The target is a cupin type-2 domain-containing protein from Pseudomonadota.

Target sequence: MRPEYGVLVCRLLEHLPKPVATGFGTSIVEVVPGGAVDLHSHHEHELWVLISGSGLFEADGQTTPVTGTMLFYIAPHQMHAIRNTDPEISLNFLSMWWD

Starting antibody Fv, with heavy (H:) and light (L:) chains each numbered sequentially: VH: EVQLVESGGGLVQPGGSLRLSCAASGFKIKYLYINWVRQAPGKGLEWVGEIESKRFGSTTHYAESVKGRFTISRDDSKNSLYLQMNSLKTEDTAVYYCARRNYFLFRGGPRKGGLDPWGQGTTVTVSS VL: DIVMTQTPLSLSVTPGQPASISCKSSQSVVDSDGNTYLNWVLQKPGQSPQRLIYEVSNRHSGVPDRFSGSGSGTDFTLKISRVEAEDVGVYYCMQLLELITFGQGTKLEIK

In silico complex, binder last:
């Protein structure tokens, strides 16, 4: 995983022994303690699946606590964010996106 | 709640030195990119420098106007950032802000965001 | 260094009227993936700067929809469709492709 701007990312399909044309991308994202993925939008569909940790997910002006195994679907152009409010423990999730 | 609070400003003579502090709460400063930005009286904003996260060696970057005179450092045990200012000039007179770099996630990777939050600033006056 | 040039440097606007601020960069602020690193920041009187617009045209949370951004390449515009008294302050464009540079600022006042 490579750190950048308080977010660590491992793009899973790049680690396959040969290229696979899947039609979607995937990564494991680590949000460091006190870090955040800031509020934004894009045209891609996206799924976030919580792996470990906790925090606050925001979409369309609504904030949802992130605990346990949870799934968030993000529609095209939907404003979304996630914050790691824990000062010691990382928040990890799987991201998948497609057009 | 995330906050940044600057301190250490004051009056100093040209050629003198001063160290500013930026205390962070609600996040660990070692994981994130933090910037110094200044504003001279009646003037606009000027970027001063940036320190990168600890994981990639806390690399620093500076505006040409301060390079060689200013040094950014971090004390992780105090969750604080410092700006050491040496060989001060009257044109260094300004309010100094620290500000955190934010990020977005786009196609599985981080994308540069702007600065948020900003501290309230600390005033440095360089005059004889 | 990427130089950001704003015009005008000062605006005096009757409440309810539109305002427009131009920002020009000395070179492209678009990265190799086509992302445009141009933001707008507002500093209200006596306050720290606050974020307003990211990536040319996207409003940050809480920013009224009377603010809109547009442009491409090196030429960018911030518009306020109907200026209100709370919009008073200094508006900065900023680039964040290569380090950070701010424009000179545009002071908005109410007539």
């Amino acid at each position: 995983m490579r750190p950048e701007y308080g977010v660590l990312v491992c793009r899973l399909l790049e680690h396959l022994p040969k290229p696979v044309a899947t039609g979607f991308g995937t990564s494991i994202v680590e949000v460091v303690p006190g870090g955040a993925v800031d509020l934004h939008s894009h045209h891609e569909h996206e799924l976030w699946v919580l792996i470990s940790g906790s925090g606050l997910f925001e979409a369309d002006g609504q904030t949802t606590p992130v605990t346990g195994t949870m799934l968030f679907y993000i529609a095209p152009h939907q404003m979304h964010a996630i914050r790691n409010t824990d000062p010691e423990i990382s928040l990890n999730f799987l991201s998948m996106w497609w057009d | 709640e995330v906050q940044l609070v600057e301190s250490g400003g004051g009056l100093v003579q040209p050629g003198g030195s001063l160290r500013l502090s930026c205390a962070a709460s609600g996040f660990k400063i070692k994981y994130l990119y933090i910037n110094w930005v200044r504003q001279a009286p009646g003037k606009g904003l000027e970027w001063v420098g940036e320190i990168e996260s600890k994981r990639f060696g806390s690399t620093t970057h500076y505006a040409e106007s301060v390079k060689g005179r200013f040094t950014i450092s971090r004390d992780d045990s105090k969750n604080s950032l410092y700006l050491q200012m040496n060989s001060l000039k009257t044109e260094d007179t300004a309010v100094y802000y620290c500000a955190r770099r934010n990020y977005f996630l786009f196609r599985g990777g981080p994308r540069k965001g702007g600065l948020d939050p900003w501290g309230q600033g600390t005033t440095v006056t360089v005059s004889s | 260094d990427i130089v950001m040039t704003q015009t005008p440097l000062s605006l005096s606007v009757t409440p309810g009227q539109p305002a427009s601020i131009s920002c020009k960069s000395s070179q492209s602020v678009v990265d190799s993936d086509g992302n445009t690193y141009l933001n707008w920041v507002l500093q209200k009187p006596g306050q720290s700067p606050q974020r307003l617009i990211y990536e040319v045209s996207n409003r940050h949370s809480g920013v009224p929809d009377r603010f809109s951004g547009s442009g491409s390449g090196t030429d960018f515009t911030l518009k306020i469709s109907r200026v209100e008294a709370e919009d008073v302050g200094v508006y900065y464009c900023m680039q964040l492709l290569e380090l950070i540079t701010f424009g000179q600022g545009t002071k908005l006042e109410i007539k």

All structures and outcomes here come from a prediction model rather than measurement, so real binding may differ.

The first step is H:Phe104→Val, in CDR-H3, and the modelled interface improves. Phenylalanine lies against the target's Asp38, Leu39 and His40, and valine keeps Asp38 and His40. Elsewhere, L:Tyr54 gains a hydrogen bond to the target's Leu39 backbone and H:Pro110 reaches target Val7, while H:Arg107 loses its salt bridge to target Asp99. A smaller side chain may let its neighbours settle more comfortably. This variant becomes the incumbent, the design that the next edit builds on.

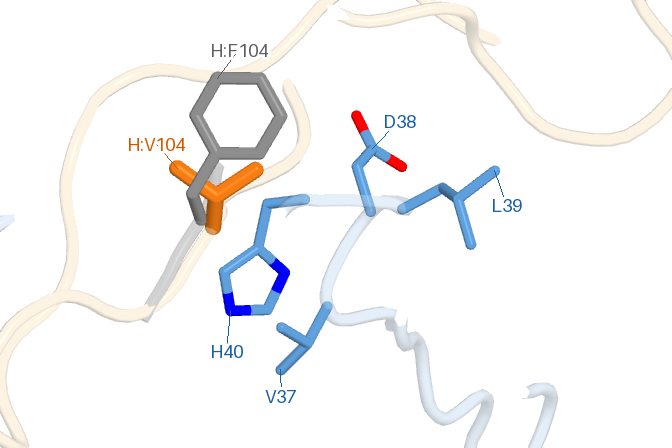
H:Phe104→Val, with the old side chain in gray, the new one in orange, and target residues Val37, Asp38, Leu39 and His40 in blue. Each close-up shows one of several predicted models, with close polar atoms joined by dashes; the description keeps to bonds found in a majority of the models.

Next door, H:Leu105→Gln makes predicted affinity far lower. Leucine nestles against the target's Val29, Val37 and Phe93, and its backbone hydrogen-bonds to target His40. With glutamine, the model cannot place the antibody reliably, so there are no new contacts to read. A polar amide probably pays to shed its water and gets little back from this greasy patch. Leucine stays.

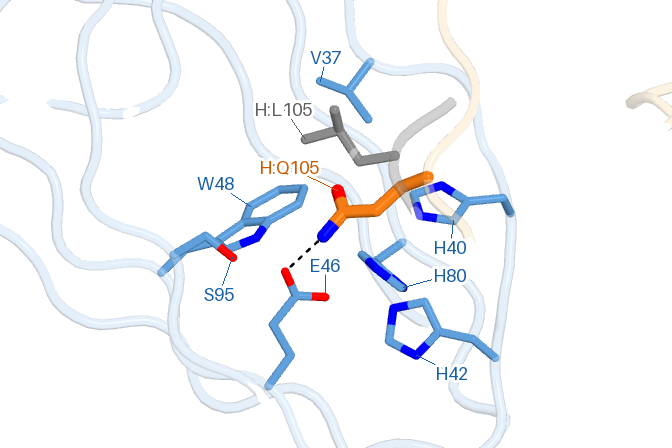
H:Leu105→Gln among target residues including Val37, His40, Glu46 and Trp48.

With H:Pro110→Arg, further along CDR-H3, the design underperforms the incumbent in silico by a wide margin. Proline rests on the target's Glu4, Tyr5 and Val7, whereas the arginine variant has no dependable binding geometry. A nearby glutamate might seem to invite a positive charge, but proline's compact ring and restricted backbone appear to matter more.

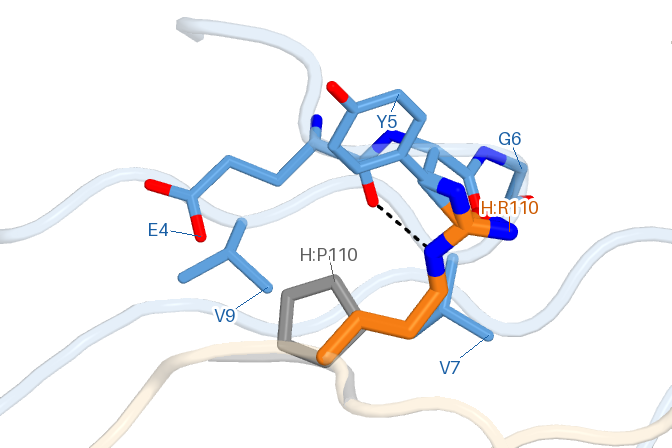
H:Pro110→Arg beside the target's Glu4, Tyr5, Val7 and Val9.

At the same position, H:Pro110→Leu gives lower predicted affinity. Again no trustworthy complex emerges to show what becomes of proline's contacts. The loss is milder than with arginine, which suggests that a nonpolar side chain suits this surface better but cannot replace the ring's shape or stiffness. The incumbent keeps proline.

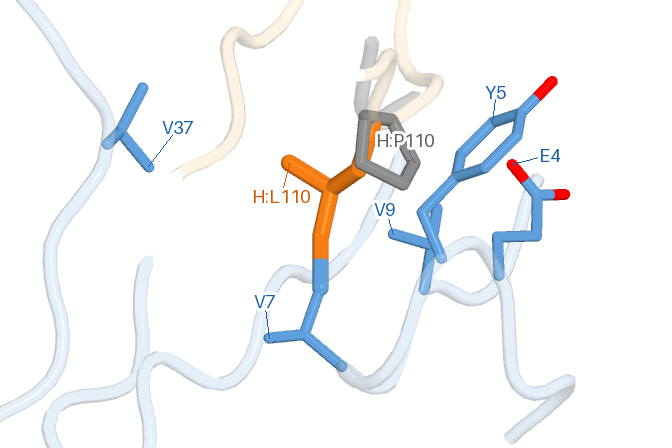
H:Pro110→Leu with the target's Glu4, Tyr5, Val7, Val9 and Val37.

The next step, H:Arg107→Ser in CDR-H3, makes the modelled interface deteriorate sharply. Arginine forms a salt bridge with the target's Glu44 and leans on its Trp97, while the serine variant's placement is uncertain. Short and uncharged, serine is unlikely to supply either interaction, and the edit is dropped.

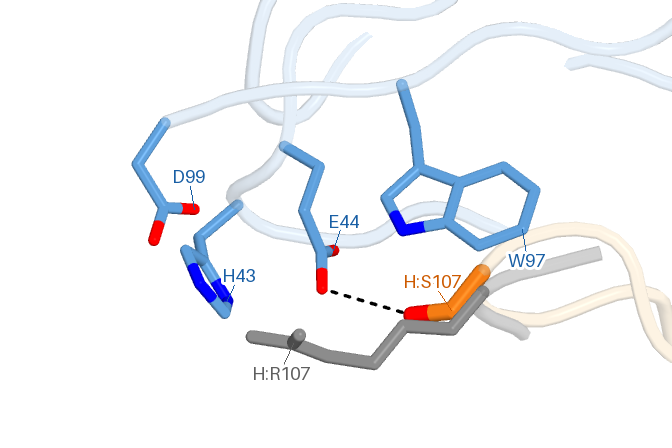
H:Arg107→Ser near the target's His43, Glu44, Trp97 and Asp99.

One residue along, H:Gly108→Tyr heavily underperforms in silico. Glycine's backbone hydrogen-bonds to the target's Ser27, and the model finds no convincing arrangement for the tyrosine variant. Glycine allows close approaches and backbone angles that other residues resist, so a bulky ring may crowd the target or distort the loop. Glycine is retained.

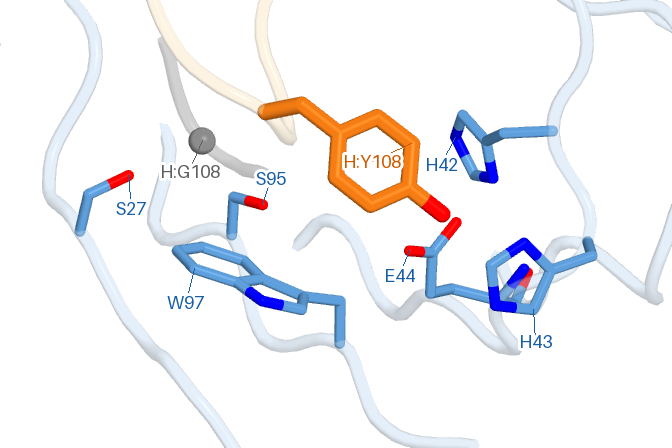
H:Gly108→Tyr, with the variant overlaid on the earlier design's pose, near the target's Ser27, His42, Glu44 and Trp97.

In CDR-L2, L:Ser61→Thr leaves predicted affinity about the same. Serine hydrogen-bonds to the target's Glu58, whereas threonine only grazes that residue and target Leu39. The bond apparently contributes little, perhaps because water can satisfy both partners just as well. The incumbent stands.

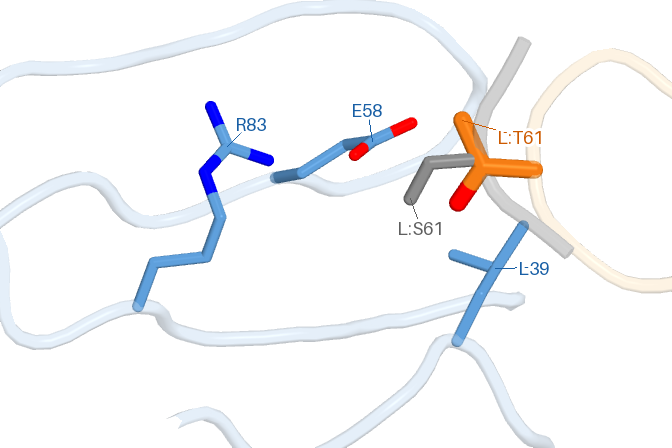
L:Ser61→Thr alongside the target's Leu39, Glu58 and Arg83.

Back in CDR-H3, H:Phe106→Ile outperforms the incumbent in silico. Both side chains sit against the target's His42, and the only other change is that H:Leu105 loses touch with target Val37. These contacts do not explain the gain, though they suggest that an aromatic ring is unnecessary here. Isoleucine is carried forward with H:Val104.

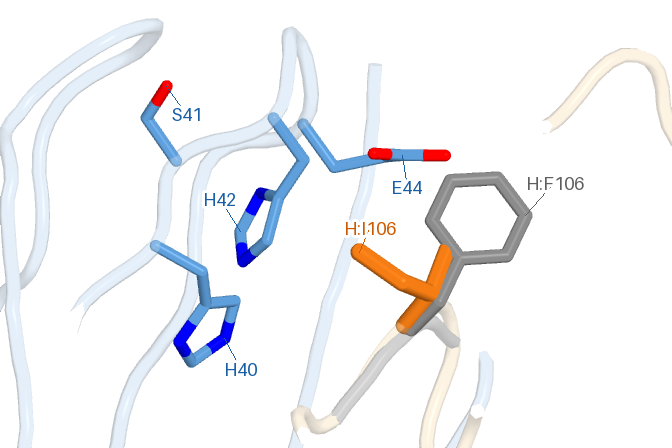
H:Phe106→Ile beside the target's His40, Ser41, His42 and Glu44.

On this new background, H:Arg107→Ser comes up again, and predicted affinity is once more far lower. The incumbent's arginine still pairs with the target's Glu44 and touches its Trp97, and the serine variant again lacks a reliable pose. Changing the neighbouring residue has evidently not eased the need for arginine, which stays.

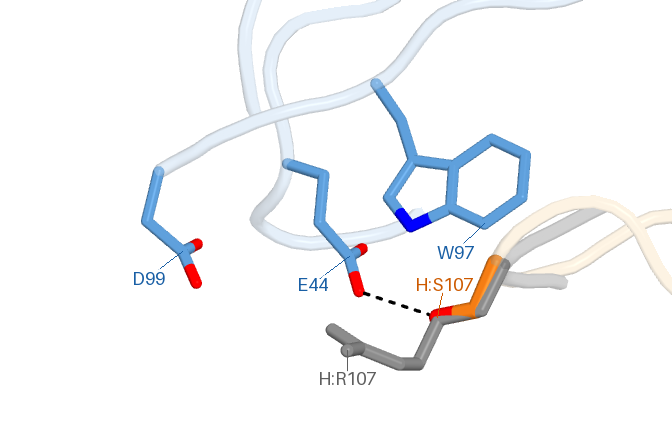
H:Arg107→Ser with the target's Glu44, Trp97 and Asp99.

H:Tyr103→Phe removes a hydroxyl from CDR-H3, and the modelled interface holds roughly level. The hydrogen bond to the target's Ala36 backbone disappears. However, the ring still covers target Val7, Ala36 and Val37, and the main-chain hydrogen bond with target Asp38 survives. Ring and backbone therefore seem to do the useful work. With no clear gain, the incumbent keeps tyrosine.

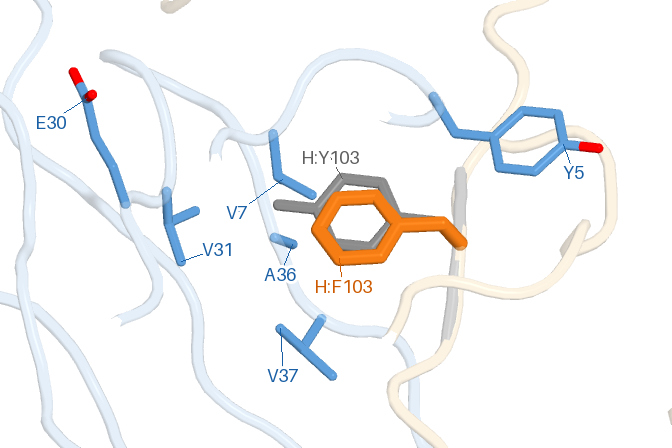
H:Tyr103→Phe among target residues including Tyr5, Val7, Ala36 and Val37.

The edit H:Leu105→Lys causes a steep deterioration of the modelled interface. In the incumbent, leucine meets the target's Val29, Trp48 and Phe93; with lysine, the model cannot settle on a complex. Burying a charge among such residues is usually costly. Together with the glutamine result, this points to a site that needs a hydrophobic side chain, and leucine remains.

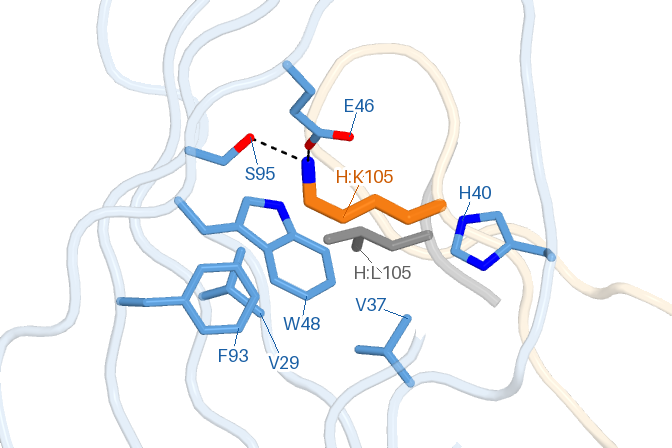
H:Leu105→Lys with target residues including Val29, Glu46, Trp48 and Phe93.

Near the base of CDR-H3, H:Arg100→Tyr underperforms in silico. Arginine donates a hydrogen bond to the backbone of the target's Gly34, while tyrosine merely brushes the stretch from Gly34 to Ala36. H:Asn102 gains a hydrogen bond to target Asp38, among other shifts, but H:Leu32 leaves target Val32. The rigid ring may be unable to reach the backbone as flexible arginine does. The edit is set aside.

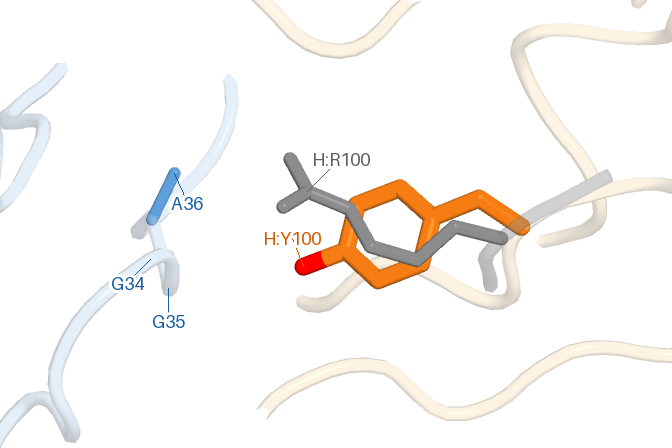
H:Arg100→Tyr next to the target's Gly34, Gly35 and Ala36.

Predicted affinity is higher after L:Tyr54→Thr, a framework edit. Tyrosine hydrogen-bonds to the target's backbone at Leu39, His40 and Ser41 and also contacts its Met79, whereas threonine only skims Leu39. Meanwhile, H:Phe56 picks up target Tyr5, H:Asn102 hydrogen-bonds to target Asp38 and H:Leu105 regains target Val37, although H:Tyr103 loses its packing against target Ala36. One reading is that the large ring, for all its contacts, keeps the heavy chain from seating well. Threonine joins the incumbent.

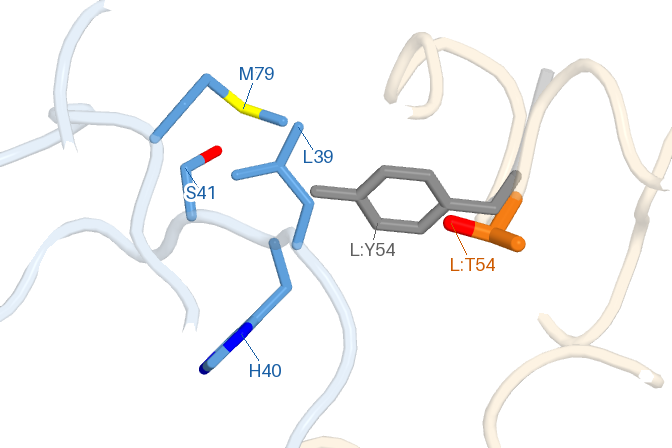
L:Tyr54→Thr beside the target's Leu39, His40, Ser41 and Met79.

In CDR-H1, H:Phe27→Arg makes the modelled interface deteriorate severely. Phenylalanine lies on the target's Gly34. Arginine hydrogen-bonds to that residue's backbone but brings its positive charge close to target Arg83. In addition, H:Lys28 loses its salt bridge with target Glu88, and H:Tyr31 and H:Leu32 both lose target Val32. Repulsion plausibly unsettles the loop, outweighing the new bond. Phenylalanine is kept.

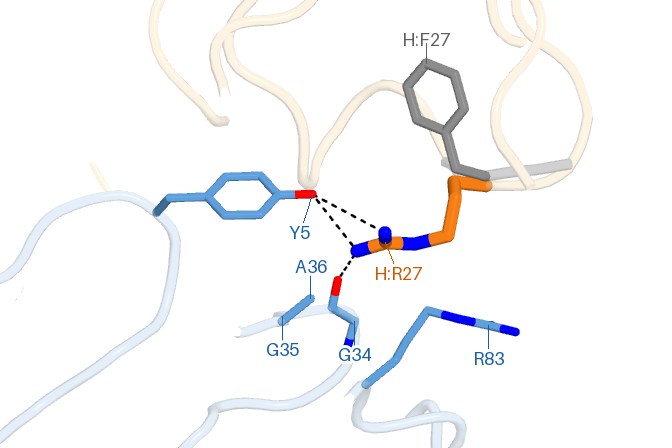
H:Phe27→Arg, with the old binder overlaid on the new pose, near the target's Gly34, Gly35, Ala36 and Arg83.

With H:Arg107→Pro, predicted affinity is much lower than the incumbent's. Proline touches the target's His42, Glu44 and Trp97, but gives up arginine's salt bridge to Glu44 and its backbone hydrogen bond to target Arg11. The backbone bond from H:Gly108 also switches from target Ser27 to Arg11. Proline may reshape the loop, but what it shares with serine is the missing charge and reach, a likely cause of both losses. The edit is not kept.

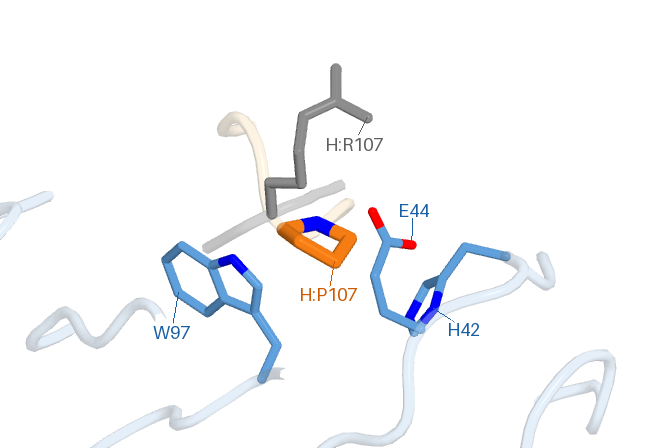
H:Arg107→Pro with the target's His42, Glu44 and Trp97.

The best design overall combines H:Phe104→Val, H:Phe106→Ile and L:Tyr54→Thr. It far outperforms the starting design in silico, although confidence in its modelled interface is only moderate.

Final sequence: VH: EVQLVESGGGLVQPGGSLRLSCAASGFKIKYLYINWVRQAPGKGLEWVGEIESKRFGSTTHYAESVKGRFTISRDDSKNSLYLQMNSLKTEDTAVYYCARRNYVLIRGGPRKGGLDPWGQGTTVTVSS VL: DIVMTQTPLSLSVTPGQPASISCKSSQSVVDSDGNTYLNWVLQKPGQSPQRLITEVSNRHSGVPDRFSGSGSGTDFTLKISRVEAEDVGVYYCMQLLELITFGQGTKLEIK

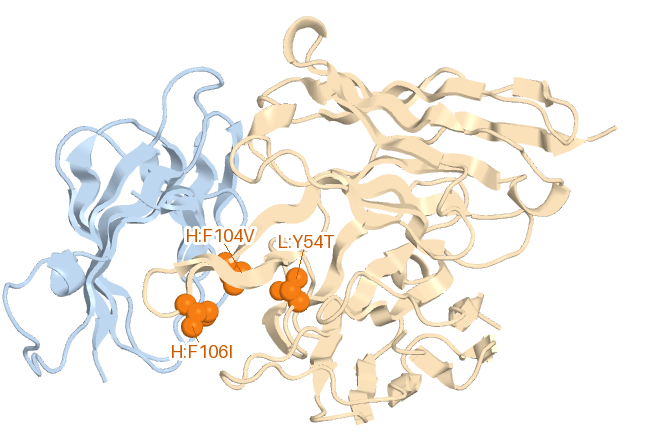
The whole final complex, with the target in pale blue, the binder in pale orange and the side chains that differ from the start as orange spheres.

For this target, the predictions favor a binder anchored by CDR-H3. H:Leu105 supplies a hydrophobic side chain for the target's Val29, Val37, Trp48 and Phe93, and H:Arg107 supplies a long, positive one for its Glu44 and Trp97. Tiny H:Gly108 and rigid H:Pro110 appear to keep the loop fitted to the surface. Around the target's Gly34, the model prefers a flexible hydrogen-bond donor at H:Arg100 and an uncharged ring at H:Phe27. The hydroxyl of H:Tyr103 and the hydrogen bond from L:Ser61 look dispensable.

Along the target's loop from Asp38 to His42, the predictions favor compact, branched side chains over aromatic rings, as at H:Val104, H:Ile106 and L:Thr54, even at the price of some direct contacts. They argue against putting polar or charged groups in the hydrophobic patch, removing the positive partner of target Glu44, replacing the CDR-H3 glycine and proline above with larger residues, or bringing a positive charge near target Arg83.